Scientist: This site on an LpxA-type transferase from Actinomycetes mixes greasy strand residues with polar and charged groups. How does a helical binder cover the former without burying the latter unpartnered?

The target sequence is MARSLIDGAEPATSNWSIGAATLIDADISGGPGVVLCDDVILIGRGKRSPGLWPSGGIYLGEATTVGRGAILEGAGGITTGPSVHMGPGVQVLSSSHDYRRSTLPLTPAPVHIGSGVSVGANAVLVGPLQVPDGEVIPPGSIVLRDSTQPDAIKIVDVRTERPAEGVVS

The starting 76-residue minibinder is MSFLEKLERRIEEVVKERFEEVKEEVKKLKEENKKSKKDKKKRKRNNERIEIKLANLKVFVHKAYNKLRIEKALSR

Here is the predicted structure of the unmutated complex.
């Protein structure tokens, strides 16, 4: 049984349930009752540890669950409200490359997930992003800020697109 | 050169290559929109395709660099 590797967590997180083979290399904090399932990866530092940006780190609200194999990349900052439920394989990405420049400079792209949000399996949340309370994000979707309405989210439901022909049998 | 340095260079190369591919695809769709000034349906469809391509690129880039971050964490 692979043990979890944990660095950067505050002592309050000792009350959390942390699954096998979970990696924490992050400034992480949060409320009581958080559950990190097996094979979760939490990375990203800032306020309490050397990092790229002071906004970096991960805060998980009370009773939030993070499904098996999820990856939370918190270099730009990830915060959730309470009772957020992330399905297996979810990815939350809080840094962004500026694709309009040839050097692809990296910028902080914080993600806030509101209270009571459900994130379907294998969905990807791409910062900068604020997900409203109670939102239900479909499995396999990509969620990003709507570039035409900055305070709105855009959900790209890849299940409604043509499947990629790169499925390897 | 260390394993981590070699991995970082390979990731940078792969990311730059994919970025240039997507940039060219997006440029082509934007040029089609200029030719179709009065065809709102085609422009809306092309804008949606651009948005999907950029979203997929962001995911690709993050997954590639997350591999490096994970390897660095495991090396401590």
């Amino acid at each position: 049984m692979a043990r979890s590797l944990i660095d950067g967590a505050e002592p309050a997180t000792s009350n959390w349930s942390i699954g096998a083979a979970t990696l924490i290399d992050a400034d992480i904090s949060g409320g009581p009752g958080v559950v990190l399932c097996d094979d979760v990866i939490l990375i990203g530092r800032g306020k309490r540890s050397p990092g790229l940006w002071p906004s970096g780190g991960i805060y998980l609200g009370e009773a939030t669950t993070v499904g098996r194999g999820a990856i939370l990349e918190g270099a730009g900052g990830i915060t959730t409200g309470p009772s957020v439920h992330m399905g297996p394989g979810v990815q939350v990405l809080s840094s962004s490359h500026d694709y309009r420049r040839s050097t692809l400079p990296l910028t902080p792209a914080p993600v806030h997930i509101g209270s009571g949000v459900s994130v379907g399996a294998n969905a990807v949340l791409v910062g900068p992003l604020q997900v409203p309370d109670g939102e239900v994000i479909p499995p396999g979707s990509i969620v990003l800020r709507d570039s035409t309405q900055p305070d709105a989210i855009k959900i790209v439901d890849v299940r409604t697109e043509r499947p990629a022909e790169g499925v390897v049998s | 050169m260390s394993f981590l340095e070699k991995l970082e260079r390979r990731i940078e190369e792969v990311v730059k290559e994919r970025f240039e591919e997507v940039k060219e695809e997006v440029k082509k769709l934007k040029e089609e929109n200029k030719k179709s000034k009065k065809d709102k349906k085609k422009r809306k469809r092309n804008n949606e395709r651009i948005e999907i391509k950029l979203a997929n690129l962001k995911v690709f880039v993050h997954k590639a660099y997350n591999k490096l971050r994970i390897e660095k964490a495991l090396s401590r």

Colleague: Its second helix lies across the target's strands, while its first reaches the loop bearing target Tyr99 and Leu104. All structures and outcomes here come from computation, not measurement, so real binding may differ. Each mutant is compared with the template, the best design so far.

Scientist: Take H62E. Binder His62, in the second helix, rests against target Leu93 and Ser95 and hydrogen-bonds to the Ser95 backbone. What happens?

Colleague: Predicted affinity rises sharply, and this becomes the template. Glu62 meets target Ser96 and His97, hydrogen-bonding to the His97 backbone and side chain and to Tyr99. Binder Lys58 also gains a hydrogen bond to target Ser96. A flexible carboxylate probably suits this cluster of donors better than a ring does.

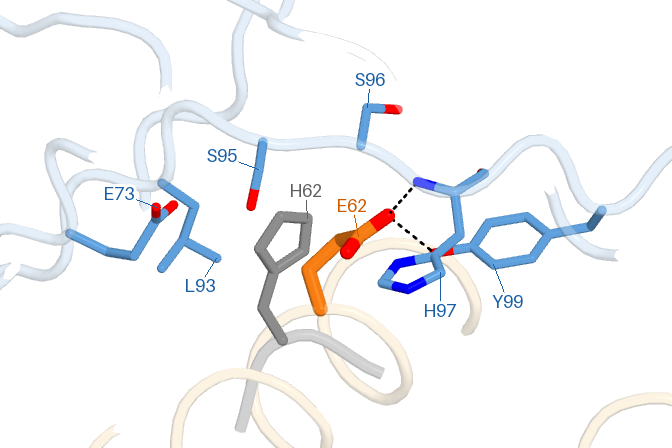
H62E beside target Ser95, Ser96, His97 and Tyr99, with the old side chain gray, the new one orange and target residues blue. Throughout, dashed lines are the polar contacts of just the one model drawn; the text counts only contacts that most of the models share.

Scientist: What about Y65F? Binder Tyr65, a turn further along, leans on target His97.

Colleague: The mutant ranks far higher and takes over as template, now with Glu62 and Phe65. The ring keeps His97 and adds target Leu104. In the first helix, binder Glu12 and Lys16 gain contact with target Leu104 and Ser102, respectively, though binder Arg69 loses its salt bridge to target Glu73. Dropping the hydroxyl likely lets the ring settle against the nonpolar leucine.

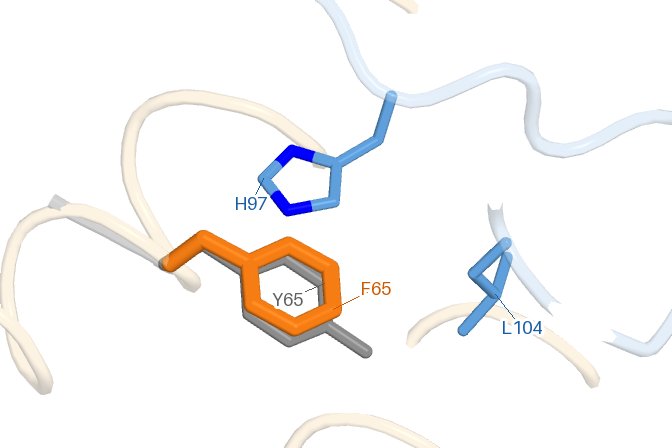
Y65F with target His97 and Leu104.

Scientist: Binder Lys16 now touches target Ser102 and Leu104 and hydrogen-bonds to the Ser102 backbone. How does K16L fare?

Colleague: Predicted binding is essentially unchanged, so the template stays. Leucine keeps both neighbors without the hydrogen bond, and the Arg69 salt bridge returns. That hydrogen bond seems dispensable, or its loss is offset.

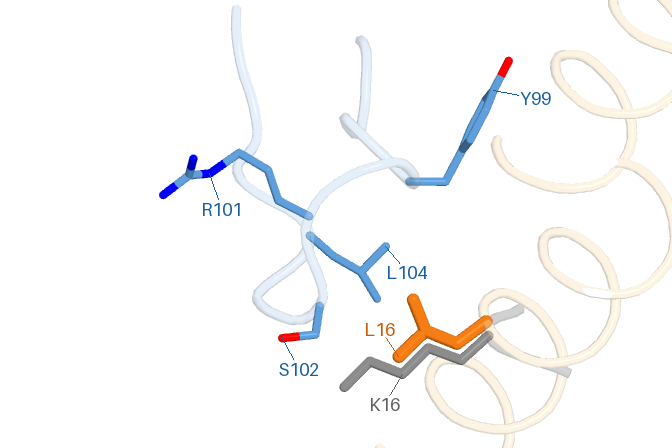
K16L near target Ser102 and Leu104.

Scientist: And E12R, reversing the charge where binder Glu12 meets target Leu104?

Colleague: It ranks about level and is not kept. Arg12 retains Leu104 and hydrogen-bonds to the backbone of target Thr103, while binder Lys58 loses its bond to the target His97 backbone. Either side chain can presumably offer its carbon stem to the leucine.

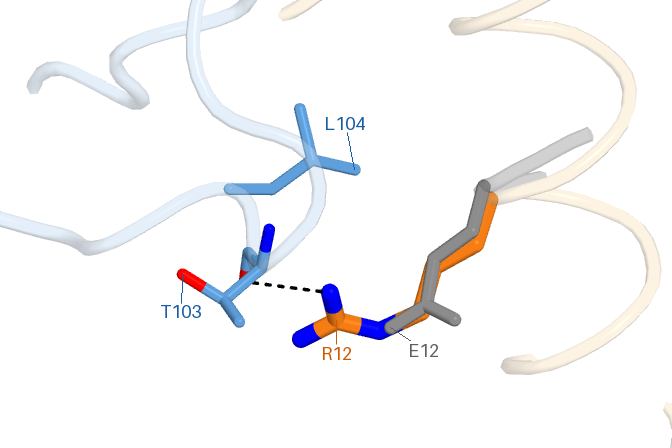
E12R alongside target Thr103 and Leu104.

Scientist: In the second helix, binder Val59 sits against target Val124 and Ile142. What does V59E do?

Colleague: Predicted affinity falls steeply. The binder docks differently, with Glu59 only grazing target His97 and Tyr99. The likely cause is that a carboxylate would shed water and find no partner on that hydrophobic patch.

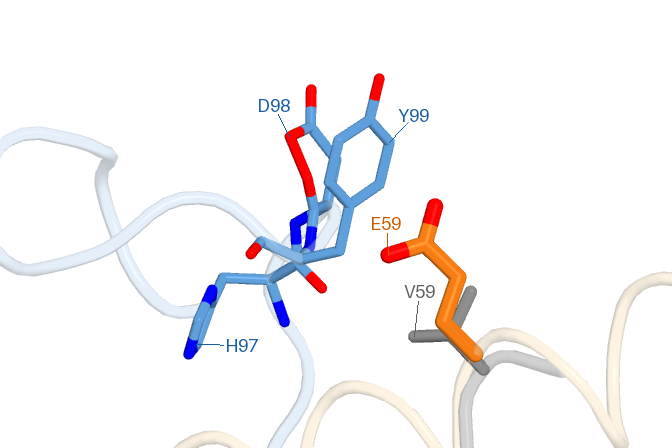
V59E with target His97, Asp98 and Tyr99, the old binder overlaid on the new pose.

Scientist: Consider E62Y. Binder Glu62 contacts target Ser96 and hydrogen-bonds to His97 through both backbone and side chain.

Colleague: That mutant ranks far lower. The binder adopts another arrangement, putting Tyr62 by target Ile71 and Gln91. Both rings tried here trail glutamate, which suggests that the spot favors a slim hydrogen-bond acceptor.

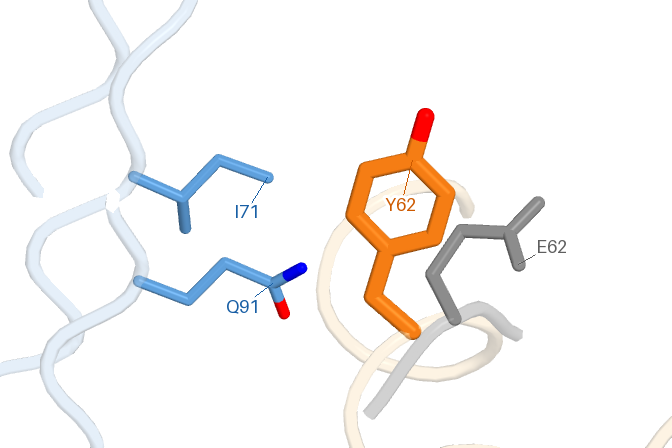
E62Y with target Ile71 and Gln91, the old binder superimposed on the new pose.

Scientist: Binder Arg45, in the second helix, has no consistent contact with the target. Does R45K matter?

Colleague: Predicted affinity holds steady, and the template keeps arginine. Lysine finds no lasting partner either, probably because this position lies outside the interface.

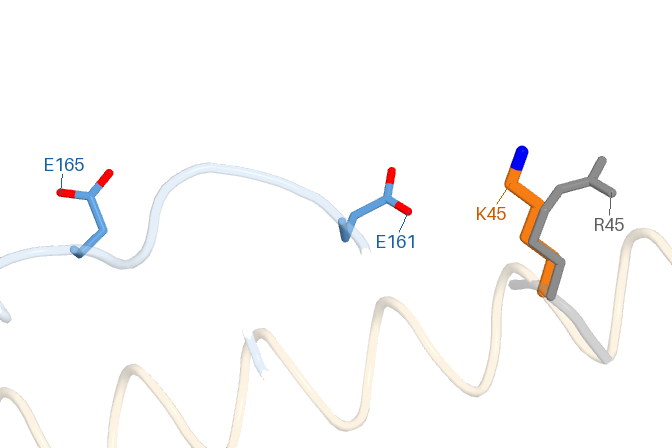
R45K with target Glu161 and Glu165.

Scientist: What about the same swap in R69K? Binder Arg69 lies against target Ile43 and Glu73 and hydrogen-bonds to Ser95.

Colleague: Predicted binding is much weaker. Yet lysine keeps those contacts and forms a salt bridge with Glu73, while binder Ile52 loses target Val158. The contacts don't really explain so large a drop. Arginine's broad, flat guanidinium may fit here in a way that lysine's amine cannot.

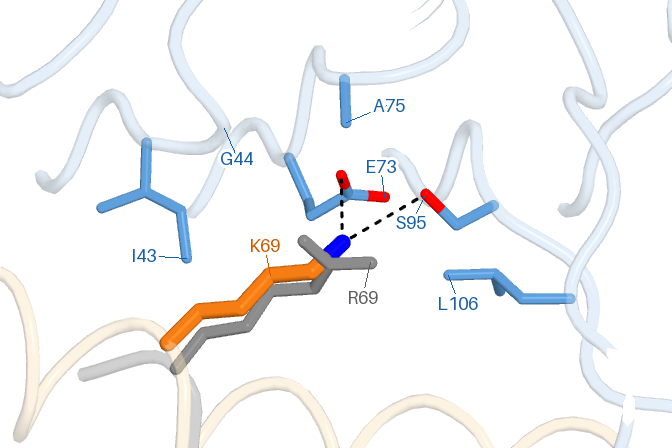
R69K among target Ile43, Glu73 and Ser95.

Scientist: Its neighbor, binder Ile70, covers target Ile41 and Ile43. How does I70K come out?

Colleague: It ranks far below the template. The binder sits differently, and Lys70 has no stable contact with the target. Those isoleucines apparently need a nonpolar partner, whereas lysine's charge prefers water.

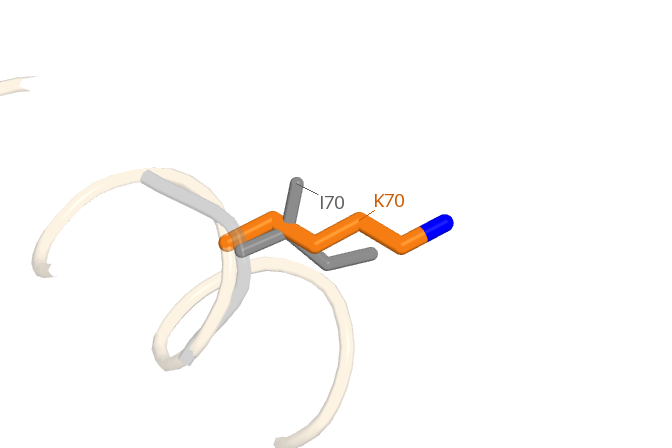
I70K, with the old binder overlaid on the new pose and no target residue near enough to draw.

Scientist: Does R45Y change anything, replacing the unengaged binder Arg45 with an aromatic ring?

Colleague: The ranking hardly moves, and the substitution is left behind. Tyrosine makes no persistent contact either. With arginine, lysine and tyrosine all alike, the target seems indifferent to this position.

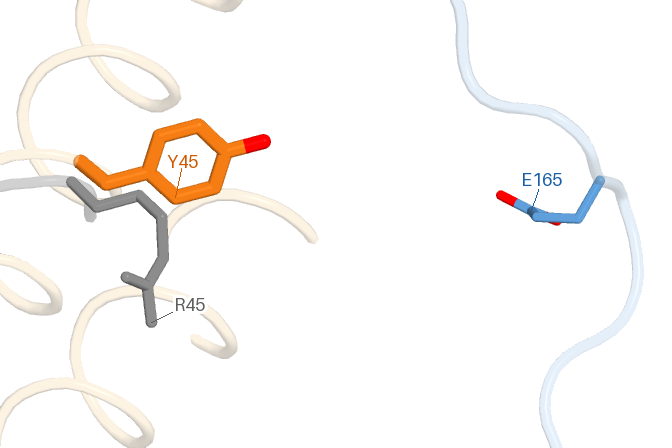
R45Y with target Glu165.

Scientist: In the first helix, binder Phe19 touches target Tyr99 and Arg100. What follows from F19I?

Colleague: Predicted affinity falls. Ile19 reaches only Tyr99, and binder Glu12, Lys16 and Val61 lose their hold on target Leu104, Ser102 and Tyr99, respectively. The larger, flat ring probably helps seat both helices against this loop.

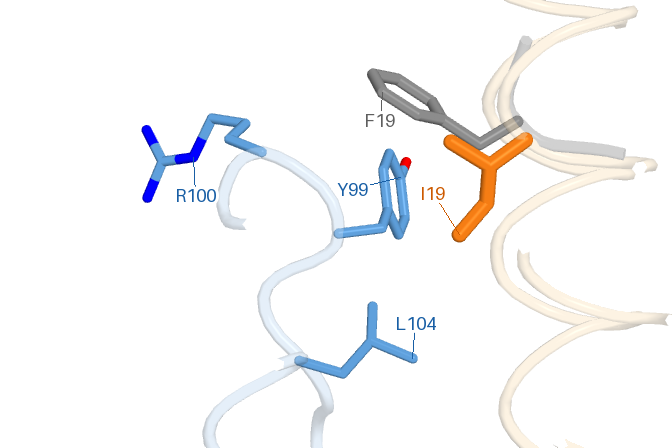
F19I near target Tyr99, Arg100 and Leu104.

Scientist: And K63H? Binder Lys63, in the second helix, rests on target Gln91.

Colleague: The mutant ranks lower. His63 touches target Leu93 and hydrogen-bonds to the Ser95 backbone, but in a different docking arrangement. Those were the partners of the original His62, so histidine may draw the helix out of register.

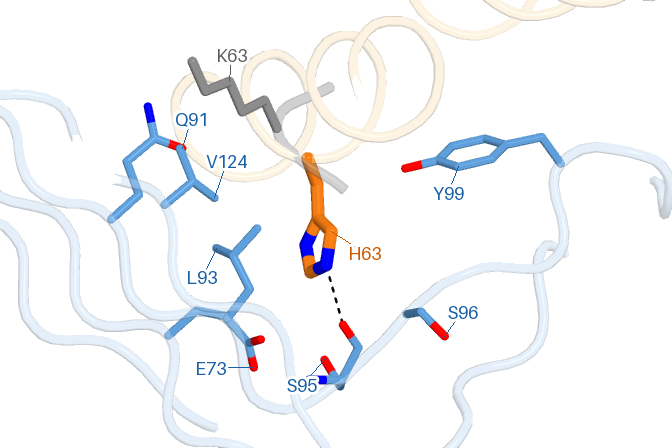
K63H with target Gln91, Leu93 and Ser95.

Scientist: Binder Ala55, in the same helix, nestles against target Ile142 and Val156. What does A55I give?

Colleague: Much weaker predicted binding. Ile55 keeps Ile142 but trades Val156 for Leu144. Although the Arg69 salt bridge reappears, binder Ile52 loses target Val158 and binder Lys16 loses target Ser102. The extra bulk probably props the helix away from the surface.

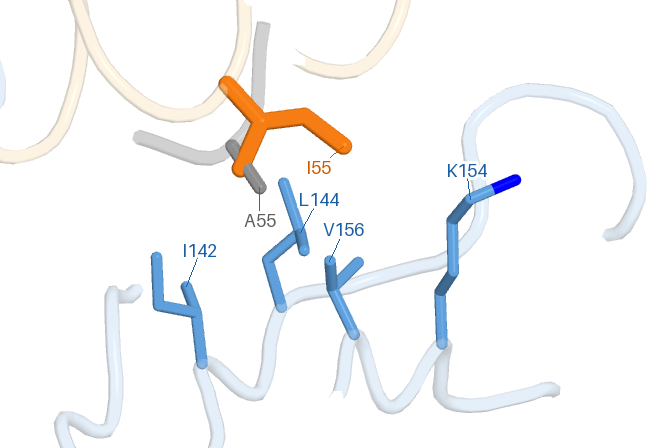
A55I among target Ile142, Leu144 and Val156.

Scientist: Binder Asn66, also in that helix, contacts target Glu73. How does N66T compare?

Colleague: It ranks higher and becomes the template, carrying Glu62 and Phe65 along. Thr66 keeps Glu73 and adds target Leu93. Binder Ile70 gains target Ile71, and Arg69 regains its salt bridge. Threonine's methyl group plausibly suits the leucine while its hydroxyl tolerates the polar surroundings. The salt bridge alone is a poor explanation, since it also appears in mutants that rank level or far lower.

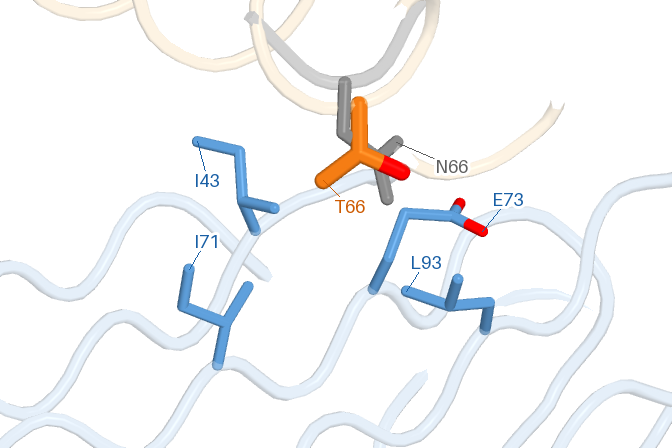
N66T with target Ile71, Glu73 and Leu93.

Scientist: In this template, binder Ala55 still meets target Ile142 and Val156. What about A55Q?

Colleague: Predicted affinity falls a long way, so alanine stays. The binder slides, taking Gln55 to target Leu23 and Ile41, and binder Ile52, Lys58 and Val59 part from target Val158, Val126 and Val124, respectively. Since a greasy and a polar replacement both cost heavily, size is the likely problem.

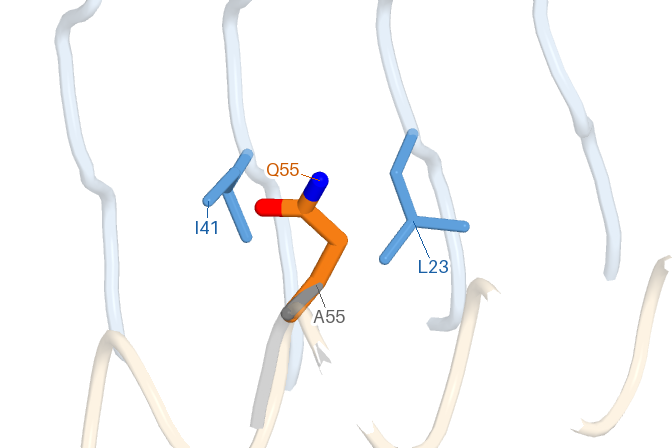
A55Q with target Leu23 and Ile41, the old binder overlaid on the new pose.

Scientist: Which design is best overall?

Colleague: The one combining H62E, Y65F and N66T. It ranks far above the start, and its interface is predicted with confidence.

Its sequence is MSFLEKLERRIEEVVKERFEEVKEEVKKLKEENKKSKKDKKKRKRNNERIEIKLANLKVFVEKAFTKLRIEKALSR

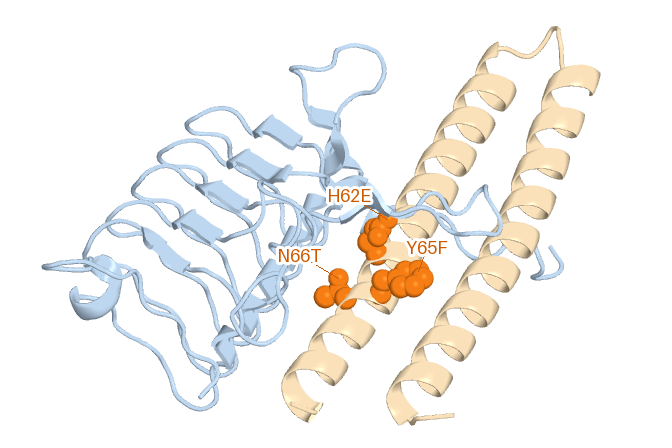
The whole final complex, with the target pale blue, the binder pale orange and the side chains that differ from the start as orange spheres.

Scientist: So what does this target want from a binder?

Colleague: The predictions favor a second helix that matches each patch in turn. It needs a small residue at binder position 55, against target Ile142 and Val156, and nonpolar side chains at 59 and 70, over target Val124 and Ile142 and over Ile41 and Ile71. Between them, the preferred residues are glutamate at 62 for hydrogen bonds to target His97, lysine over histidine at 63, threonine at 66 beside target Leu93 and Glu73, and arginine at 69. Phenylalanines at binder positions 19 and 65 suit the target stretch from His97 to Leu104. Binder positions 12, 16 and 45 tolerate the substitutions tried.

The predictions argue against bulk at 55, charge at 59 or 70, a ring at 62, and treating lysine as equivalent to arginine at 69. A new hydrogen bond or salt bridge is no assurance of stronger predicted binding, especially if the helix moves to make it.